The target is a C1q domain-containing protein from Mytilus galloprovincialis.

Target sequence: MTIDSNRRLSELETNKSGRILQHQIYTNNQLMKLQKTYNASLKKIRGAGTLNGEQVVLMAHATFISSNVIQFNDVKLSFGINNLATSKSNGKFVCEKDGTYLVSVSLSIRLTDSDGAFCIQHNGALYSCTESPHGNEWHSYSTTIVMNLKKNDTVWVIHNSSVEKGRYSHFVIIKIY

Starting minibinder sequence: MSEEEFKKEKVKALKELLEELKEAVKKGEPLPLIVPGLIFVYEAISILQPMFGDDDPDLNELYKEFRKIYEEVNK

Structure prediction before any mutation:
């Protein structure tokens, strides 16, 4: 063994440890961002109370993709929404009551050839996009945002590749005031 | 901190939140006060899964606990 061989082995071990730490730091930063969004949303909900007495909640799982629009038509919770049929037919949430809404999307995605992204669209315009790096495994990617919506506004999610159906891919929208 | 210690810390915090949400459901608190916590737990599991895999027993147990509350509010 030479000094050079020991140095190269130590450098390889340092690089591996650095990559593991970077992955953990990245994951923790995503959790912290989520925590900040959650705390802010709760603060707004608790501060507003039920000022107009109207609650709007939708929680749904993905079932398939049609024309790059993710169909969240497996509705698990619905409150304060009069017309779910439109959302279940074309995958687009139609706002019935003006307000500020929490919108949360989580997708399990497997991309084998190239990186991708999923995007929240508001009235047909890209509003927020989240990158989904390629890999040979299923990975979960999520975003939670706050949107001001007017009656008849539409919100939907586009992605040009498969998503895992059921509990691993969901859409949530909550009127916070 | 090791990856396993990191996971255990995050799972513990999420289980504590789920117990708070379980109590809130039992008390009949309004859905806007419950659902953001459910979303947070679900999304936190989703963020952790790439690091530990889909078959991780701690994350799967956490998801089972989440699912029980989720189904209860959906009654």
């Amino acid at each position: 063994m030479t000094i050079d061989s020991n140095r190269r082995l130590s450098e390889l071990e340092t690089n591996k440890s650095g990559r593991i730490l970077q992955h953990q730091i990245y994951t923790n930063n995503q959790l912290m961002k989520l925590q900040k969004t959650y705390n802010a949303s709760l603060k707004k909900i608790r501060g507003a109370g039920t000022l107009n007495g109207e609650q709007v909640v939708l929680m749904a799982h993905a079932t398939f993709i049609s024309s790059n629009v993710i169909q969240f038509n497996d509705v698990k919770l619905s409150f304060g929404i009069n017309n779910l049929a439109t959302s279940k037919s074309n995958g687009k949430f139609v706002c019935e009551k003006d307000g500020t809404y929490l919108v949360s999307v989580s997708l399990s995605i497997r991309l084998t050839d190239s990186d991708g992204a999923f995007c929240i669209q508001h009235n047909g315009a890209l509003y927020s996009c989240t990158e989904s790096p390629h890999g040979n495994e299923w990975h979960s990617y999520s975003t939670t945002i706050v949107m001001n919506l007017k009656k008849n506004d539409t919100v939907w999610v586009i992605h040009n590749s498969s998503v895992e159906k059921g509990r691993y891919s969901h859409f949530v929208i909550i009127k916070i005031y | 901190m090791s990856e396993e210690e990191f996971k255990k810390e995050k799972v513990k915090a999420l289980k504590e939140l789920l117990e708070e949400l379980k109590e809130a459901v039992k008390k009949g608190e309004p859905l806007p006060l419950i659902v953001p916590g459910l979303i947070f737990v679900y999304e936190a599991i989703s963020i952790l899964q790439p690091m530990f895999g889909d078959d991780d027993p701690d994350l799967n147990e956490l998801y089972k606990e989440f699912r029980k509350i989720y189904e209860e509010v959906n009654k």

All structures here are computed models of the complex, and every binding outcome is a prediction drawn from them, not a measurement.

## Trial 1: E3R

E3, in the binder's first helix, rests against target I20. Reversing its charge with E3R leaves the modelled interaction about as strong as before. The arginine only grazes target I20 and Q24, which suggests that charge matters little here. The starting sequence remains the working design.

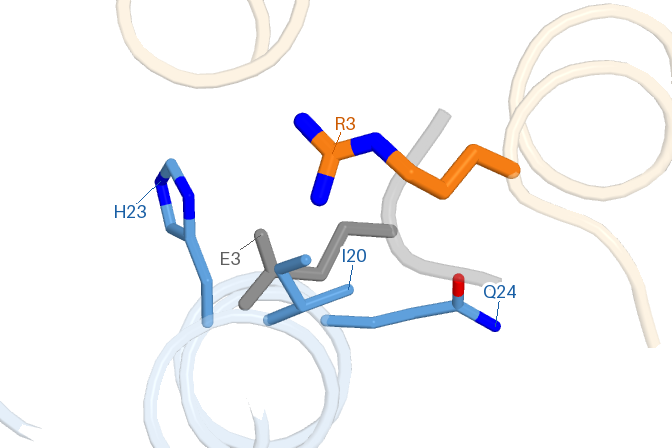
E3R beside target I20, H23 and Q24, with the old side chain in gray, the new one in orange and target residues in blue. Only one of the repeated predictions is pictured each time, with dashes for its possible hydrogen bonds; the text follows the consensus of the predictions, so the two can differ.

## Trial 2: F6Q and V35I

Binder F6, in the first helix, lies against target Q24, T27 and N28, while V35, in the second, meets target V57 and I174. With F6Q and V35I, the modelled interaction becomes much weaker, and no reliable binding arrangement emerges. Losing the aromatic surface or crowding the valine's site could each be responsible. Neither mutation is kept.

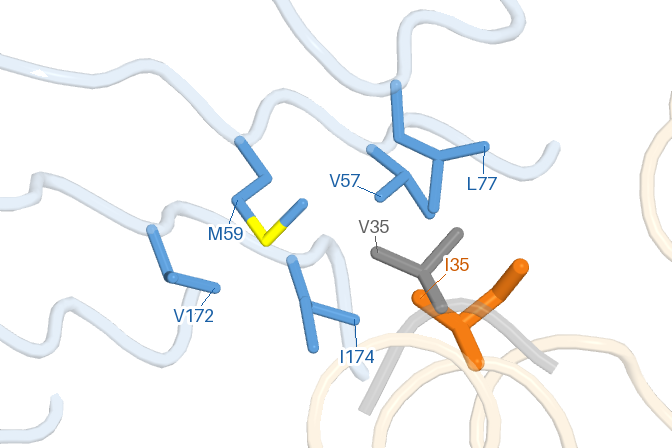
V35I among target V57, M59, L77, V172 and I174.

## Trial 3: A44V

A44, in the binder's second helix, lightly touches target L31 and L34. A44V alone greatly weakens the modelled interaction and is discarded. The variant cannot be placed on the target with confidence. There may be no room for two extra methyl groups, and valine also suits a helix less well than alanine.

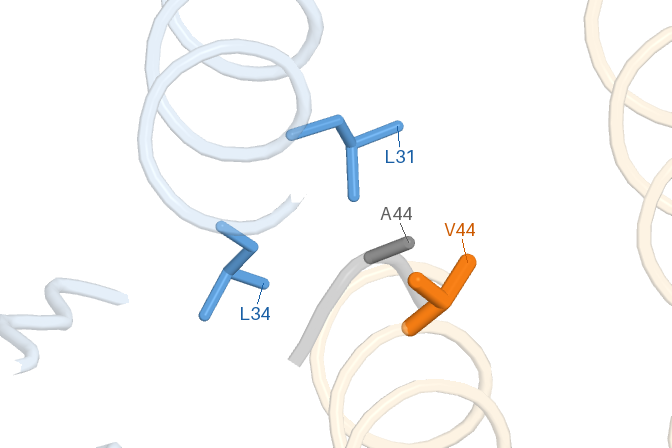
A44V next to target L31 and L34.

## Trial 4: P50D and M51R

Late in the binder's second helix, P50 skims target H23, H139 and S140, and M51 packs against target H23, Q24 and T27. P50D and M51R together strengthen the modelled interaction, giving a new working design.

D50 forms a salt bridge with target R167 and a hydrogen bond with Y168, while R51 hydrogen-bonds to target H23. This polar patch seems to suit side chains that can pair with it, though the two contributions cannot be separated.

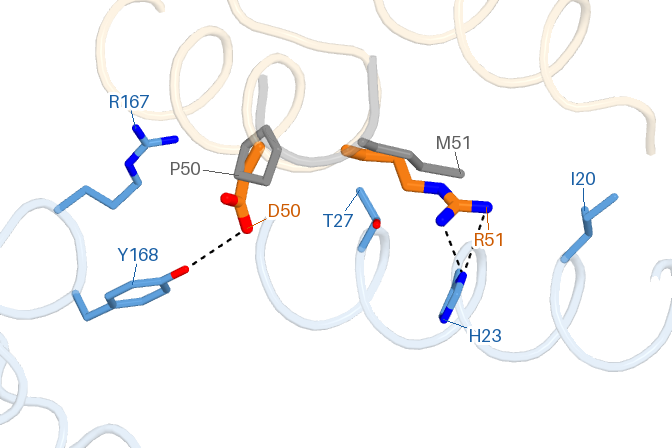
P50D and M51R near target I20, H23, T27, R167 and Y168, with the old binder laid onto the new pose.

## Trial 5: Q49K and N74K

Binder Q49, in the second helix, has no lasting target contact, and N74, at the end of the third, now leans on target F79. The modelled interaction gets stronger with Q49K and N74K, and both are carried forward. K49 still has no steady partner and K74 still lies against F79, so the contacts do not explain the gain.

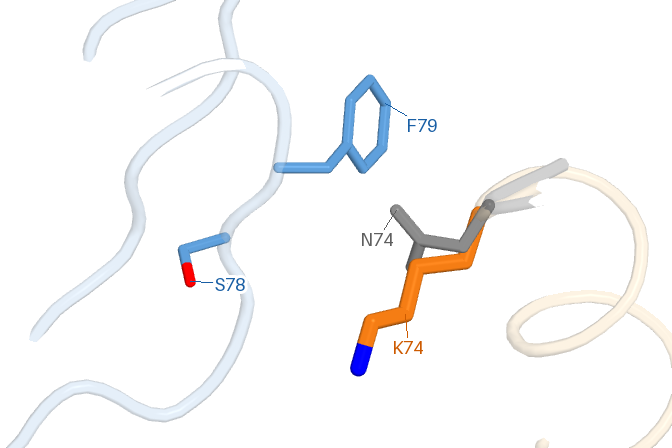
N74K beside target S78 and F79.

## Trial 6: F40H

From the middle of the binder's second helix, F40 packs against L34, Q35 and Y38 on the target's long helix. F40H makes the modelled interaction far weaker and is dropped. No dependable pose is found. Histidine keeps a ring but is smaller and more polar, so it is probably a poor partner for this largely nonpolar surface.

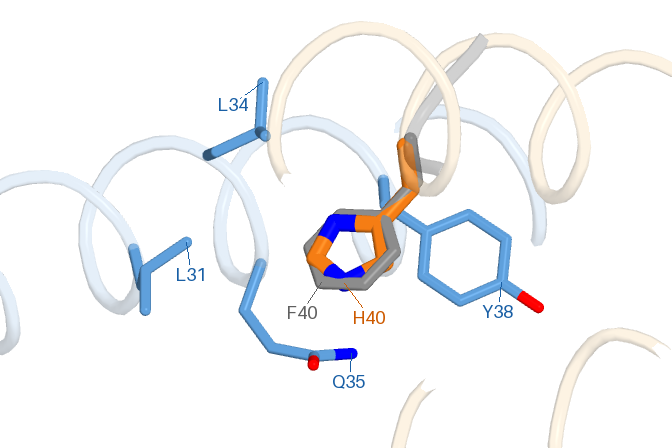
F40H near target L31, L34, Q35 and Y38, with the variant laid onto the earlier design's pose.

## Trial 7: E43Q and K74M

Binder E43, in the second helix, touches target L34, M59 and H61 and hydrogen-bonds to H61. Binder K74 rests on target F79. Under E43Q and K74M, the modelled interaction weakens, so the working design stands.

Q43 stays against target L34 but moves its hydrogen bond to H170, while M74 keeps the F79 contact. Losing the acid's pairing with H61 is a plausible cause, although the methionine may contribute.

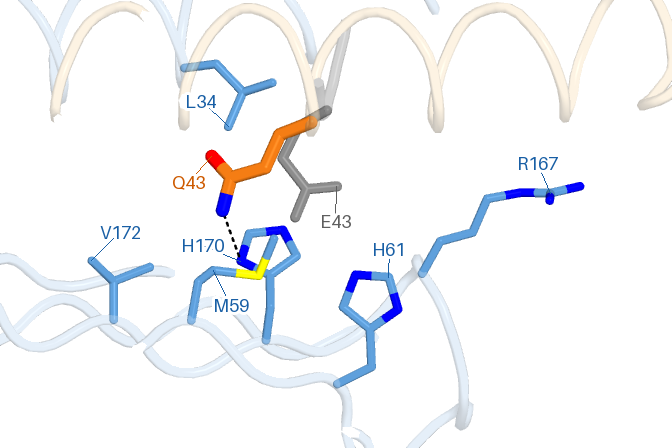
E43Q among target L34, M59, H61, R167, H170 and V172.

## Trial 8: K10Q and R51Y

K10, in the binder's first helix, hydrogen-bonds to target N28 and touches target L31. Binder R51 hydrogen-bonds to target H23. Combining K10Q and R51Y gives a weaker modelled interaction, and both are set aside.

Q10 still meets target L31, and Y51 spreads over target H23, Q24 and T27, but both hydrogen bonds disappear. The broader packing apparently does not make up for the lost polar contacts.

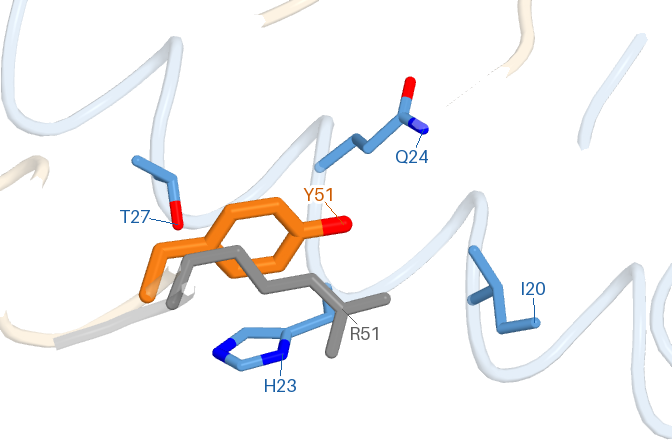
R51Y beside target I20, H23, Q24 and T27.

## Trial 9: S46E

S46, in the binder's second helix, just reaches target R167. S46E on its own makes the modelled interaction stronger and joins the working design. The glutamate also touches R167 only lightly, so no new bond accounts for the gain. Attraction between opposite charges, which acts beyond direct contact, is a likely explanation.

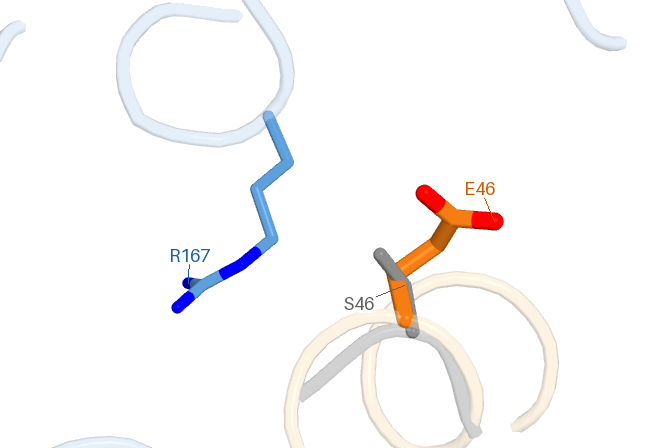
S46E near target R167.

## Trial 10: S2A and P36G

S2, near the binder's amino terminus, grazes target Q24. P36, in the second helix, nestles among target Y38, S41, L42, I45 and I174. The modelled interaction is much weaker with S2A and P36G, and neither is adopted.

A2 behaves like the serine, whereas G36 keeps only faint contact with target Y38 and I174. The salt bridge from binder D50 to target R167 also goes. Glycine is the likelier cause, since it offers no side chain and can loosen a helix.

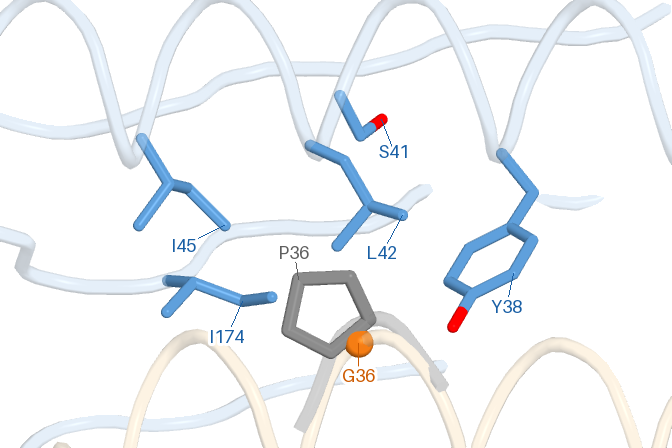
P36G among target Y38, S41, L42, I45 and I174.

## Trial 11: F40N and E43D

Binder F40 covers target L34, Q35 and Y38, and one turn later E43 touches target L34 and M59 and bonds to H61. F40N with E43D sharply weakens the modelled interaction, leaving the working design unchanged.

The model settles on no trustworthy arrangement. Asparagine removes the nonpolar ring, and aspartate keeps the charge but shortens its reach. Either could disrupt the centre of the interface.

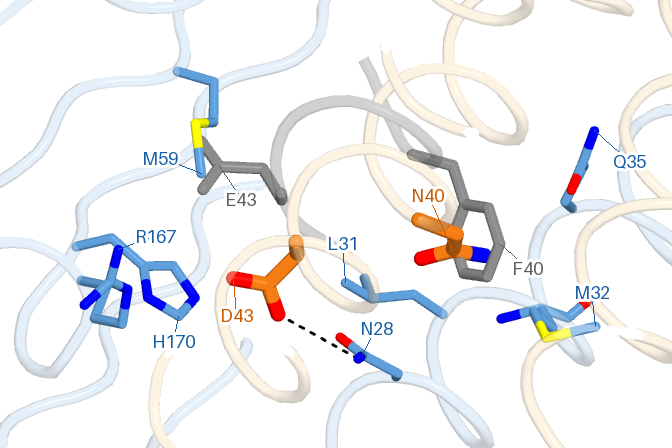
F40N and E43D shown with target N28, L31, M32, Q35, M59, R167 and H170.

## Trial 12: L31S and E43A

Binder L31, at the start of the second helix, packs against target Q55 and F79, and binder E43 contacts target L34, M59 and H61. After L31S and E43A, the modelled interaction is far weaker, and the pair is dropped.

S31 merely brushes target Q55, and A43 retains only target L34. Nonpolar packing and the hydrogen bond to H61 vanish together, so both losses may matter.

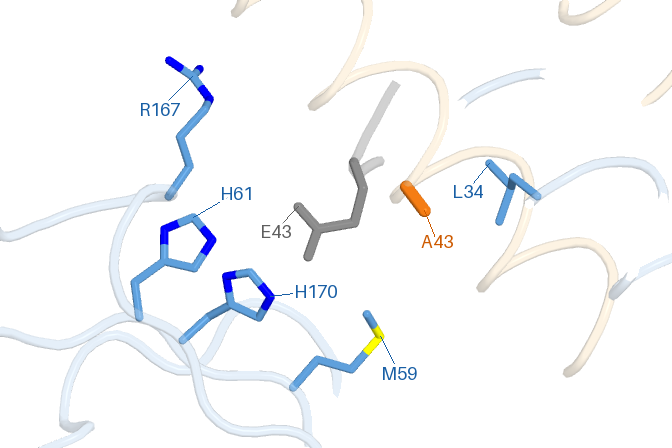
E43A among target L34, M59, H61, R167 and H170.

## Trial 13: F40S and V73M

Binder F40 sits on target L34, Q35 and Y38, while V73, in the third helix, has slight contact with target F79. F40S and V73M produce a much weaker modelled interaction and are not retained.

M73 packs against target F79, but S40 now lies by target N28, away from the phenylalanine's site. Given the effect of F40H alone, losing the phenylalanine is the more probable cause.

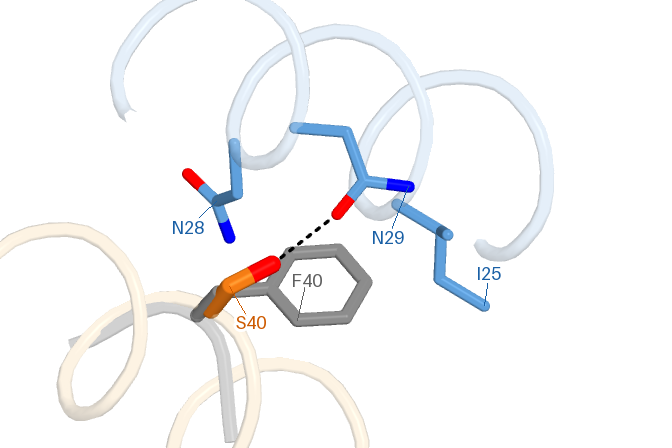
F40S near target I25, N28 and N29, with the old binder laid onto the new pose.

## Trial 14: V35Q

Binder V35 packs against V57 and I174 on the target's strands. With V35Q alone, the modelled interaction gets weaker, so valine stays. The glutamine hydrogen-bonds to target Q55 and still touches V57, but leaves I174. A new hydrogen bond appears to be a poor exchange for a close nonpolar fit here.

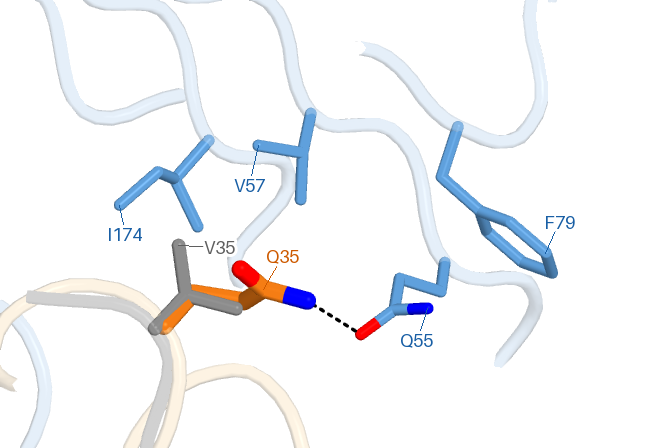
V35Q among target Q55, V57, F79 and I174.

## Trial 15: V35Q and R51M

Binder V35 contacts target V57 and I174, and binder R51 bonds to target H23. Pairing V35Q with R51M, which restores the starting methionine, weakens the modelled interaction greatly. The working design is unchanged.

Binder Q35 packs only against target V57, and M51 covers target H23, Q24 and T27 without a hydrogen bond. The drop exceeds that for V35Q alone, which suggests that the arginine helps, perhaps through its bond to H23.

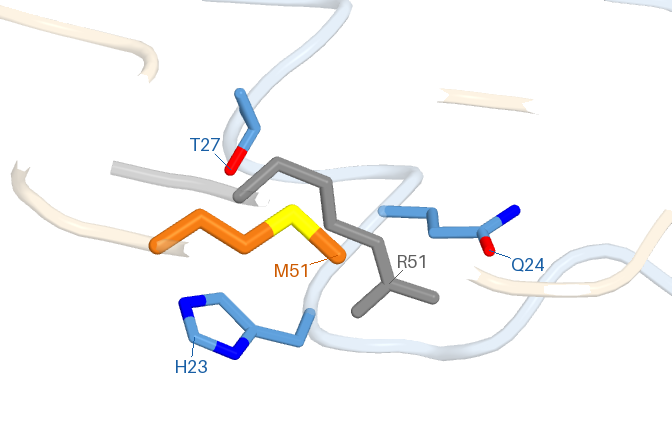
R51M beside target H23, Q24 and T27.

## Trial 16: A13S and P36A

A13, in the binder's first helix, makes no steady target contact, while binder P36 touches target Y38, S41, L42, I45 and I174. A13S and P36A yield a stronger modelled interaction, and both enter the working design.

S13 remains without a partner, and A36 packs only against target Y38. Nearby, binder L33 gains contact with target L42 and R46, and binder V35 with target F79. Alanine supports a helix better than proline or glycine and may let its neighbours settle closer, though a contribution from S13 cannot be excluded.

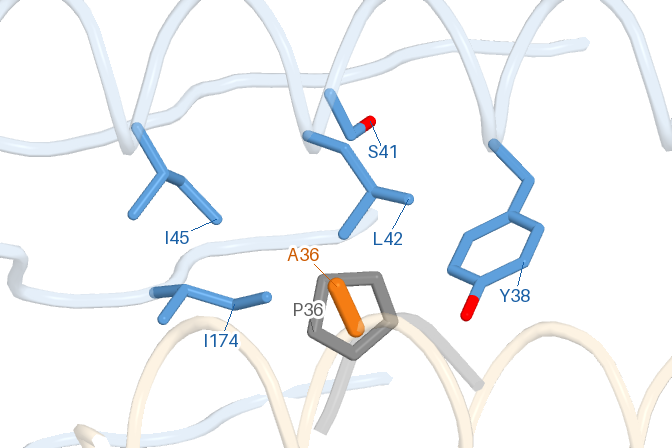
P36A among target Y38, S41, L42, I45 and I174.

## The final design

The best design overall carries A13S, P36A, S46E, Q49K, P50D, M51R and N74K. Its modelled interaction is much stronger than that of the starting sequence, and its interface is predicted with confidence.

Final sequence: MSEEEFKKEKVKSLKELLEELKEAVKKGEPLPLIVAGLIFVYEAIEILKDRFGDDDPDLNELYKEFRKIYEEVKK

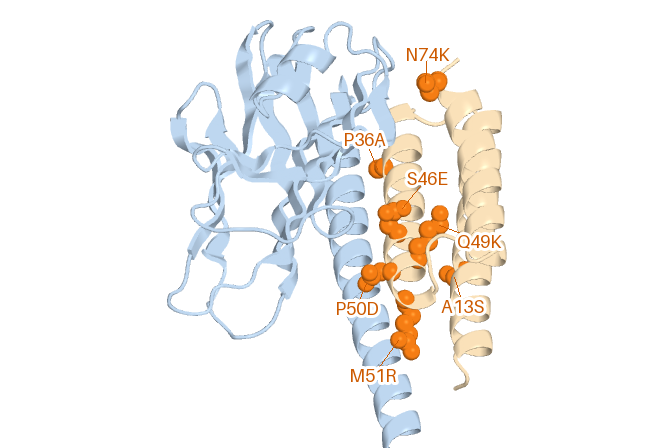
The final complex, with the target in pale blue, the binder in pale orange and side chains that differ from the start as orange spheres.

## What this target wants from a binder

The predictions favor a second helix with a well-fitted nonpolar face. Binder F40 covers target L34, Q35 and Y38, and V35 and I39 meet the strands around target V57, V172 and I174. Alanine suits binder positions 36 and 44. On the flanks, binder F6 and K10 follow the target's long helix, while Y70, V73 and K74 gather around target F79.

They also favor matched polar partners: binder E43 for target H61, R51 for target H23, and acids at 46 and 50 near target R167. In the final model, binder E46 and D54 form salt bridges with R167, and D50 hydrogen-bonds to target Y168.

The predictions argue against polar replacements at binder positions 35 and 40, valine at 44, and exchanging R51 for methionine. Glycine at 36 and shorter or neutral side chains at 43 also look unfavorable, though they appear only alongside other mutations.